# Mutating a minibinder against a bacterial immunity protein

A loop methionine, its greasy side chain set among charged and polar neighbors, is the most distinctive residue of this site. The target is a bacterial Immunity MXAN-0049 domain-containing protein, and the binder is a helical, 94-residue miniprotein. All structures here are modeled, and the effects on binding are estimates that no experiment has tested.

Target sequence: MEIMRQFYKLLQEDDRKLYATIEKGHEFDFWEEDIYKLPLEYPYKLKMVNGELKDYTGSRIRPIFSKKLRDIINEFVGEDEIEWIHLKVESKDGSSLDDAYVPRFKPVPHMFDVLNEELTILTSDGDIMVDRLSAEKTKDKHFIRLLENTLKNYVSQDLKKAMVKAKVTGVTYKKEKMYP

Starting binder: GKEKALKKMEKILNIFEKLMKKAKKDGKEEELEGLENGYSMLAIEYNWLKYPDYDIDAEKFLKKYEKMAKKYAEAVLKDPDLIKLADKEFKKIQ

Folding the sequences together gives this model.
Amino acid sequence: MEIMRQFYKLLQEDDRKLYATIEKGHEFDFWEEDIYKLPLEYPYKLKMVNGELKDYTGSRIRPIFSKKLRDIINEFVGEDEIEWIHLKVESKDGSSLDDAYVPRFKPVPHMFDVLNEELTILTSDGDIMVDRLSAEKTKDKHFIRLLENTLKNYVSQDLKKAMVKAKVTGVTYKKEKMYP
Amino acid sequence: GKEKALKKMEKILNIFEKLMKKAKKDGKEEELEGLENGYSMLAIEYNWLKYPDYDIDAEKFLKKYEKMAKKYAEAVLKDPDLIKLADKEFKKIQ
């Protein structure tokens, strides 16, 4: 009997808006392999420029995660799979400083580890346009973030249910079709 | 300038909206998914210029943005009617 795990893509509130920004000069610290050069206590602050910090918040360094959301994810993935980079996020008016987190996977997650490579749609120069998740390659996963495009975050149906039950804010869910 | 570049980028986002609407009407589910992903990425690039943290060369950024949009459309469109619509719309903004 084939065991297939259903996945959902996480969608932030509004891709046209920047919610949290980062100190000038550090916009690319979290890109691709460079995230693995960072200390777990990230030394530069983020700042809200629109709205309030949510559980899943769009930012200059891609989505950032609240402690609440991190703790929910940790119920499904082990500490030996993800180490969390800890961030400080200043409110828009500067009156408060909150915690936020970005996942750093062990081992490095690459698209060929989770995608059906034959059916995944790439641009002419190799950028991922449409990720076709492989049921076989993802059967033991709950949380997926691609190094090649860290905007692409996916959660298993069980993790999604826990997030919905906890009323996780700042995110909606798009059901993904699973492929061989 | 920046304002002119942002308006052109908005026109490009509108092209993708138009393509998504037609794809949805015509039942082109796979192409609609690709267009939605492309739209999302283009919207994020738009917010880089709209909310600048530092000086960005708007003309150079727009040129890159136009190339990105055409590249995304070429990667995901298969239906001849959608391809024709995309070509027509991109020609209007040249």

Mutations always refer to the binder. Each mutant is compared with the parent sequence, meaning the best design so far.

## E36S + N37M + A43L + V76L

On helix 2, E36 forms a salt bridge with target K174, N37 hydrogen-bonds to target K9 and the backbone of M129 (that loop methionine), and A43 sits against target D15 and R16. V76, on helix 3, touches target M129.

Predicted affinity decreases sharply. The model finds no reliable placement for the binder, so the cause can't be traced.

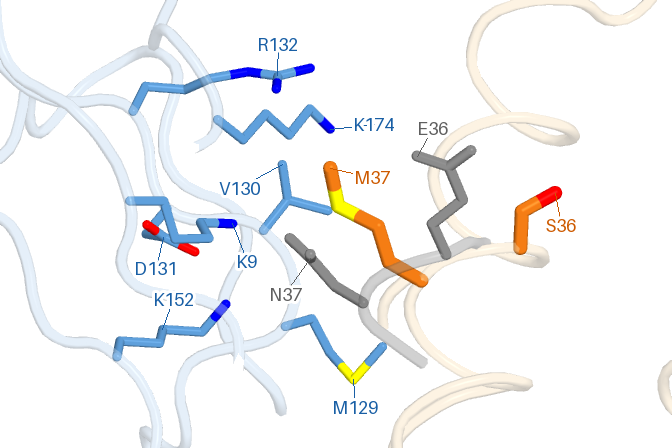
N37M and E36S near target K9, M129 and K174, with old side chains gray, new ones orange and target residues blue. In every panel, a dashed line is a polar contact in that particular model; the discussion ignores those that don't recur across predictions.

## L13F + E33F + E36L + N37S

L13, on helix 1, rests against target R16, while E33, on helix 2, touches target V130 and pairs with R132. E36 and N37 are replaced again.

This is a much poorer predicted binder, also without a trustworthy docked structure. Stripping several polar partners from a charged surface may be responsible.

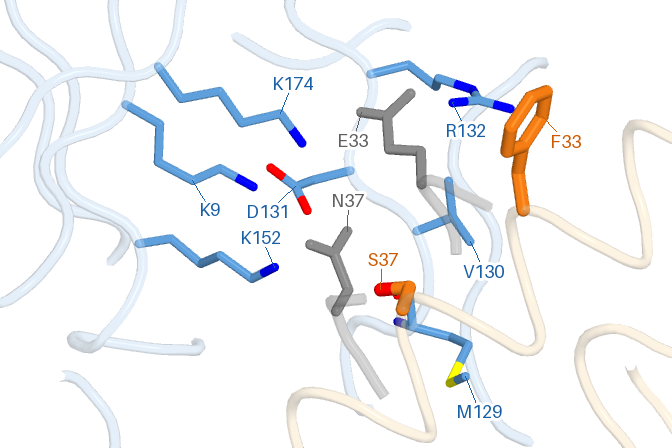
N37S and E33F near target K9, M129, V130 and R132.

## Y72L

Y72, on helix 3, lies against target T123 and M129.

The mutant comes out behind in the prediction. Leucine keeps M129 but misses T123, and binder M41 and K71 lose packing too. The broad ring probably spans this loop better than a short, branched side chain.

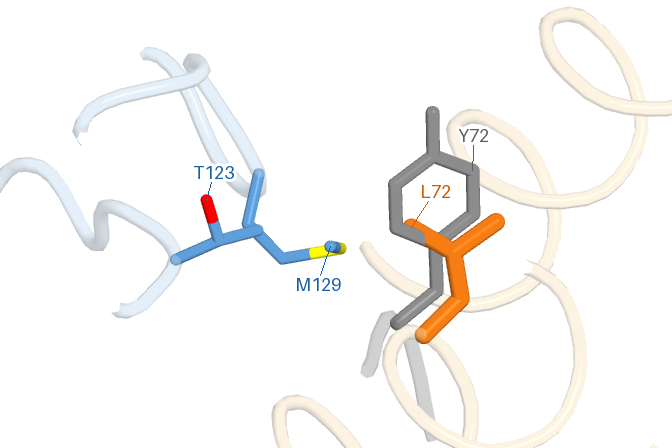
Y72L beside target T123 and M129.

## M41L + A43K + M68K + L82F

M41, on helix 2, packs against target M129, and A43 against target D15 and R16. M68 (helix 3) and L82 (helix 4) have no lasting target contacts.

The predicted effect is strongly negative. L41 only grazes target I128 and N149, and K43 hardly reaches D15, forming no salt bridge. Lost packing could explain this, as could changes within the binder.

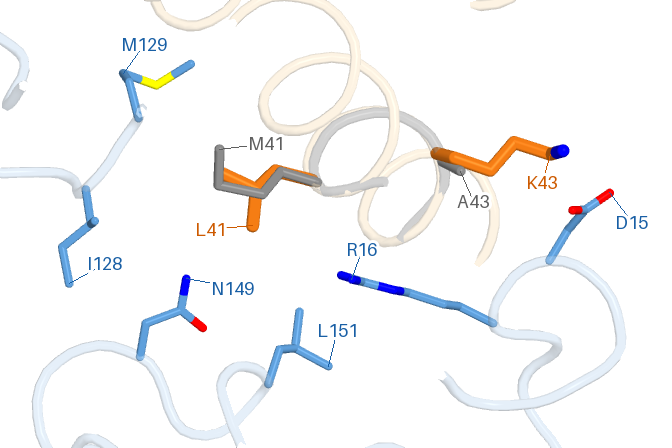
M41L and A43K near target D15, R16, I128, M129 and N149.

## N37R

Here N37, with its hydrogen bonds to target K9 and the M129 backbone, changes alone.

The swap is computed to be highly unfavorable. Arginine gains a salt bridge to target D131 and a hydrogen bond to the I128 backbone, but loses the original bonds and brings positive charge near target K152. Binder M41 also comes off M129. Those costs apparently outweigh the new contacts.

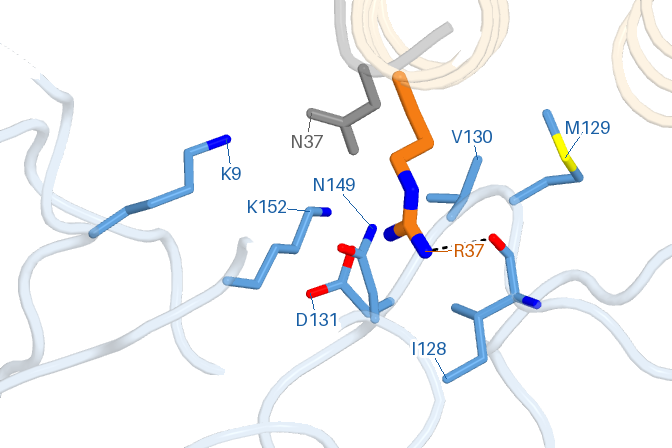
N37R among target K9, I128, M129, D131 and K152.

## N37Y + M41I + W48Y + D53Q

N37 and M41 both contact target M129. Farther along helix 2, W48 covers target E27, F28 and R60, while D53, in the following loop, bonds to target T21 and pairs with R60.

Predicted affinity falls a long way. Y37 nestles against target M129, N149, L151 and K152, and I41 touches L151. However, Y48 retains only R60, and Q53 shifts toward target I22 and E23, losing the salt bridge. Disruption around R60 is one plausible cause.

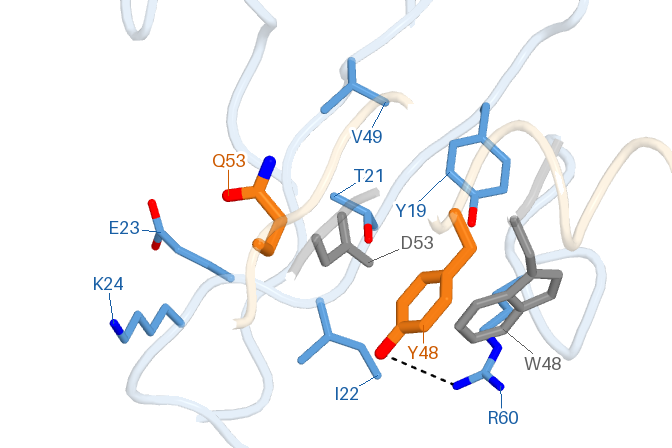
D53Q and W48Y near target T21, I22, E23 and R60.

## L13N + E33D + N47D + A75E

L13 touches target R16, and E33 pairs with target R132. N47, on helix 2, hydrogen-bonds to target R60 and the D15 backbone, and A75, on helix 3, touches target T123.

The result is a poorer predicted binder. N13 bonds to target R16, D33 keeps its salt bridge, and E75 bonds to target S124. D47 moves to the backbone of target K17 and L18, and both it and binder D53 lose their links to R60, which may matter more than the gains.

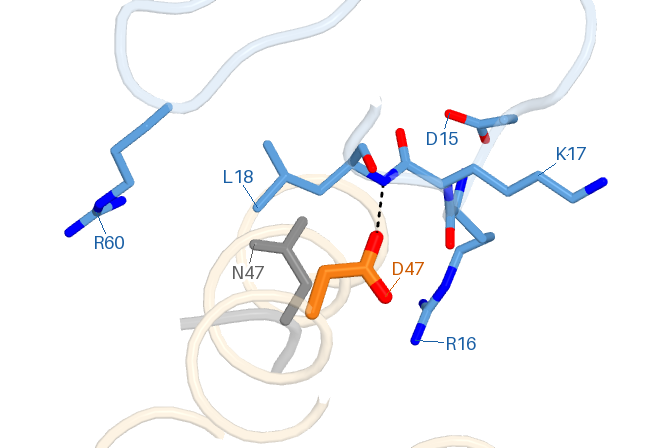
N47D beside target D15, K17, L18 and R60.

## W48F

This mutation shrinks the ring that lies across target E27, F28 and R60.

The predicted effect is probably negative, though the call is uncertain. Phenylalanine touches only R60, and binder D53 loses its hydrogen bond to target T21. Tryptophan's larger surface seems to cover this patch better.

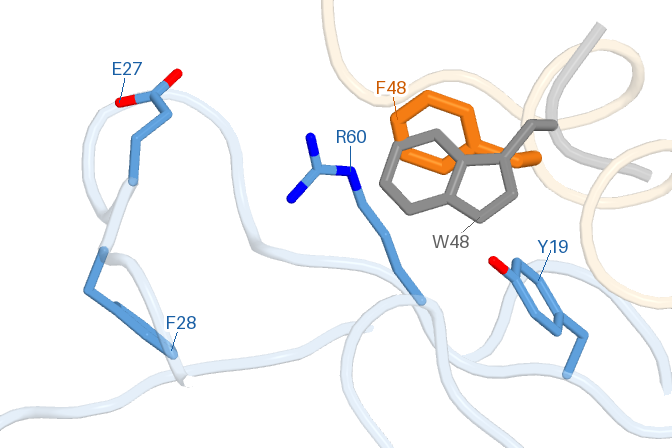
W48F near target E27, F28 and R60.

## E33K + I44L + Y51F + D53N

E33 pairs with target R132 but sits near the like-charged E176. On helix 2, I44 touches target D15 and L151, and Y51 touches target K17 and L18. D53 pairs with target R60.

The mutant finishes far behind in the prediction. K33 switches to target E176, L44 reaches target W31 and R62, F51 moves to target V49, and N53 bonds to the target I22 backbone. Giving up salt bridges to both arginines, R132 and R60, may be the problem.

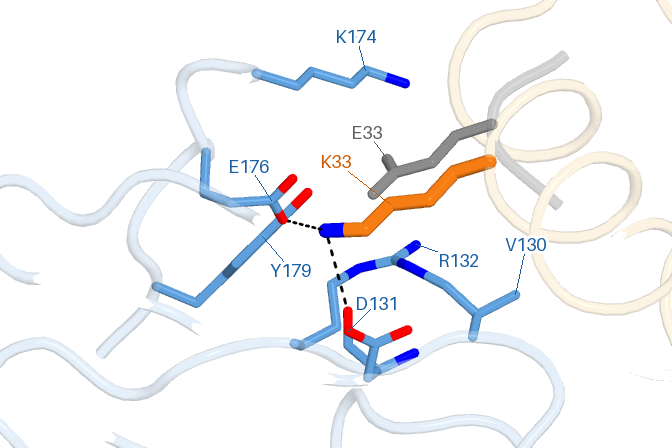
E33K among target D131, R132 and E176.

## E17D + E33D + E36W + M41V

E17 (helix 1), E33 and E36 form salt bridges with target R16, R132 and K174 respectively. M41 leans on target M129.

Together these are computed to be very unfavorable. Both aspartates keep their partners, D33 adds K174, and W36 lies against target L11 and K174. V41 loses M129 and only brushes target N149, making the shorter side chain a suspect, though it isn't tested alone.

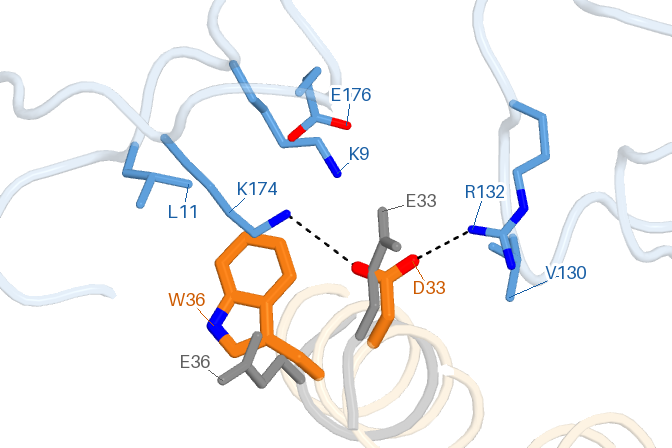
E33D and E36W near target L11, R132 and K174.

## A43N

A43 is the small helix 2 residue facing target D15 and R16.

Predicted affinity decreases. Asparagine makes no hydrogen bond to the target, loses D15 and scarcely meets R16. Given the earlier leucine and lysine mutants, I'd infer that this spot has little room.

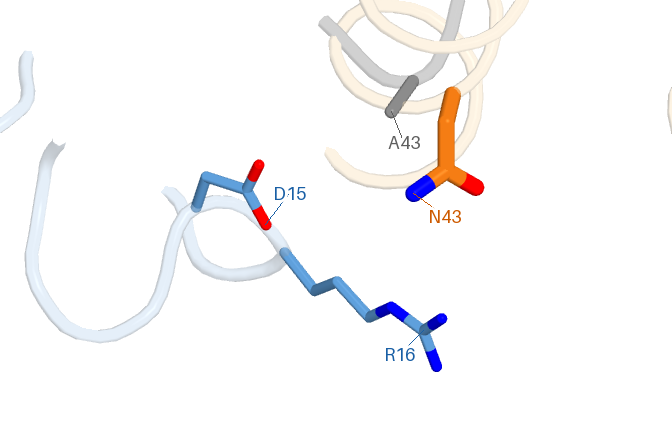
A43N beside target D15 and R16.

## E30V

E30, on helix 2, forms a salt bridge with target R132, as does its neighbor E33.

The mutant is a better predicted binder and becomes the parent sequence. Valine only skims target I121, V130 and R132, so the contacts don't readily explain the gain. Perhaps the second carboxylate was redundant, and an uncharged group better suits the nearby hydrophobic residues.

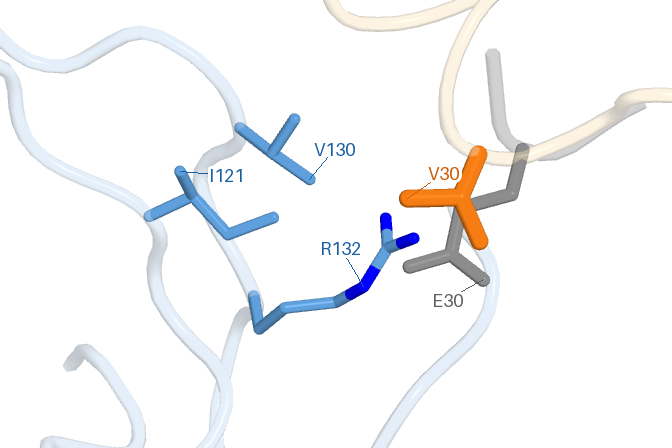
E30V near target I121, V130 and R132.

## M41Y + K50D + P52V + K64E

In the new parent sequence, M41 still touches target M129, and K50, on helix 2, grazes target R16. P52 (loop) and K64 (helix 3) have no persistent target contacts.

Predicted affinity increases, and all four mutations are carried forward. Y41 packs against target M129, L151 and K152 while hydrogen-bonding to N149 and the I128 backbone. Binder E45 gains a salt bridge with target R60, although L13 and E17 let go of R16.

Tyrosine's reach and hydroxyl offer what leucine, isoleucine and valine could not, making M41Y the likeliest contributor. The other three make no steady target contact, but could act through charge or binder shape, so the credit stays shared.

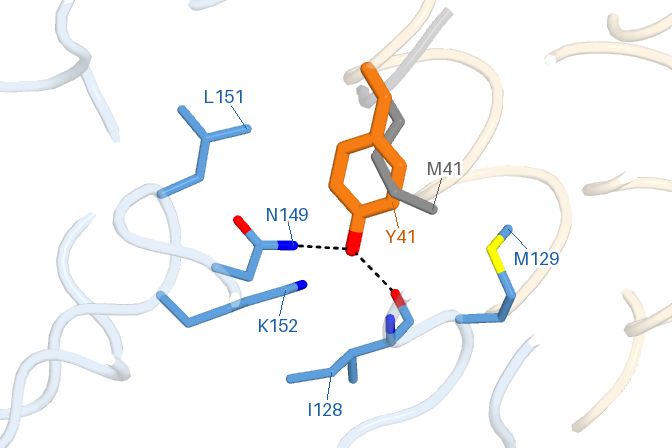
M41Y among target I128, M129, N149, L151 and K152.

## W48R

W48 now lies against target L18, E27 and R60 and hydrogen-bonds to T21.

The predicted effect is negative. Arginine contacts only target R60, a like charge, and binder E45 loses its salt bridge there. As with phenylalanine and tyrosine, lost coverage probably hurts, here compounded by repulsion.

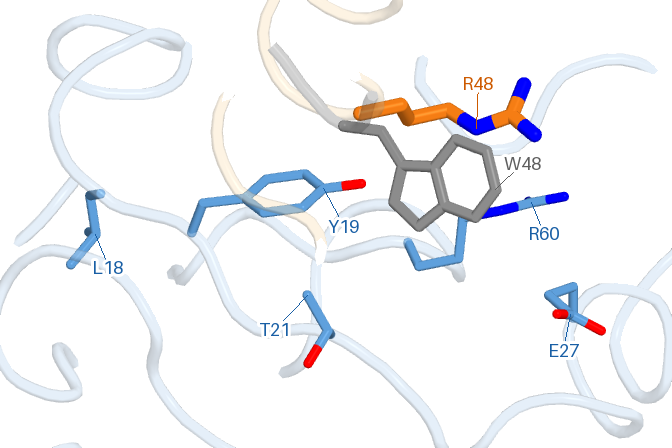
W48R near target L18, T21, E27 and R60.

## E33M + N37G + N47Y + K71H

E33 pairs with target R132, N37 bonds to target K152 and the M129 backbone, and N47 bonds to the target R16 backbone. K71, on helix 3, forms salt bridges with target D125 and D127.

This mutant comes out far behind in the prediction, with no dependable bound arrangement. Removing so many polar anchors is a plausible cause, and glycine may also loosen the helix.

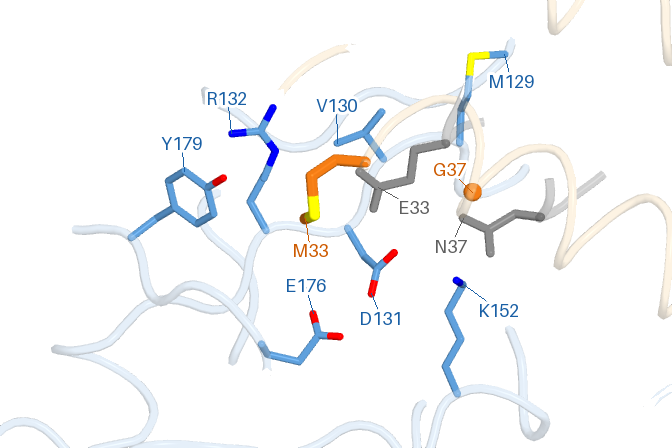
E33M and N37G near target M129, R132 and K152.

## What this target wants from a binder

The best design carries E30V + M41Y + K50D + P52V + K64E. It is a much better predicted binder than the start, with a confidently modeled interface.

Final binder: GKEKALKKMEKILNIFEKLMKKAKKDGKEVELEGLENGYSYLAIEYNWLDYVDYDIDAEKFLKEYEKMAKKYAEAVLKDPDLIKLADKEFKKIQ

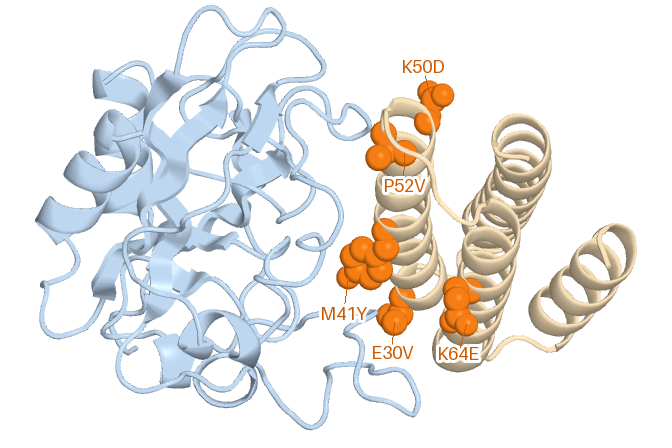
The final complex, with the target pale blue, the binder pale orange and side chains that differ from the start as orange spheres.

The predictions favor surrounding target M129 with binder Y41, Y72 and V76, while a small, neutral N37 bonds to its backbone. At the other end of helix 2, they favor tryptophan's broad ring at 48 beside target R60. Alanine is preferred at 43, and valine over glutamate at 30.

The modeled interface also uses binder I44 and Y51 for packing, N47 for a backbone hydrogen bond, and matched charges: E33 with target R132, E45 with R60, and K71 with D125 and D127. None of these is tested alone.

The predictions argue against arginine at 37 or 48, where it meets positive target residues, along with smaller side chains at 48 or 72 and added bulk at 43. With weaker evidence, they also disfavor short, branched residues at 41 and replacing several polar anchors at once.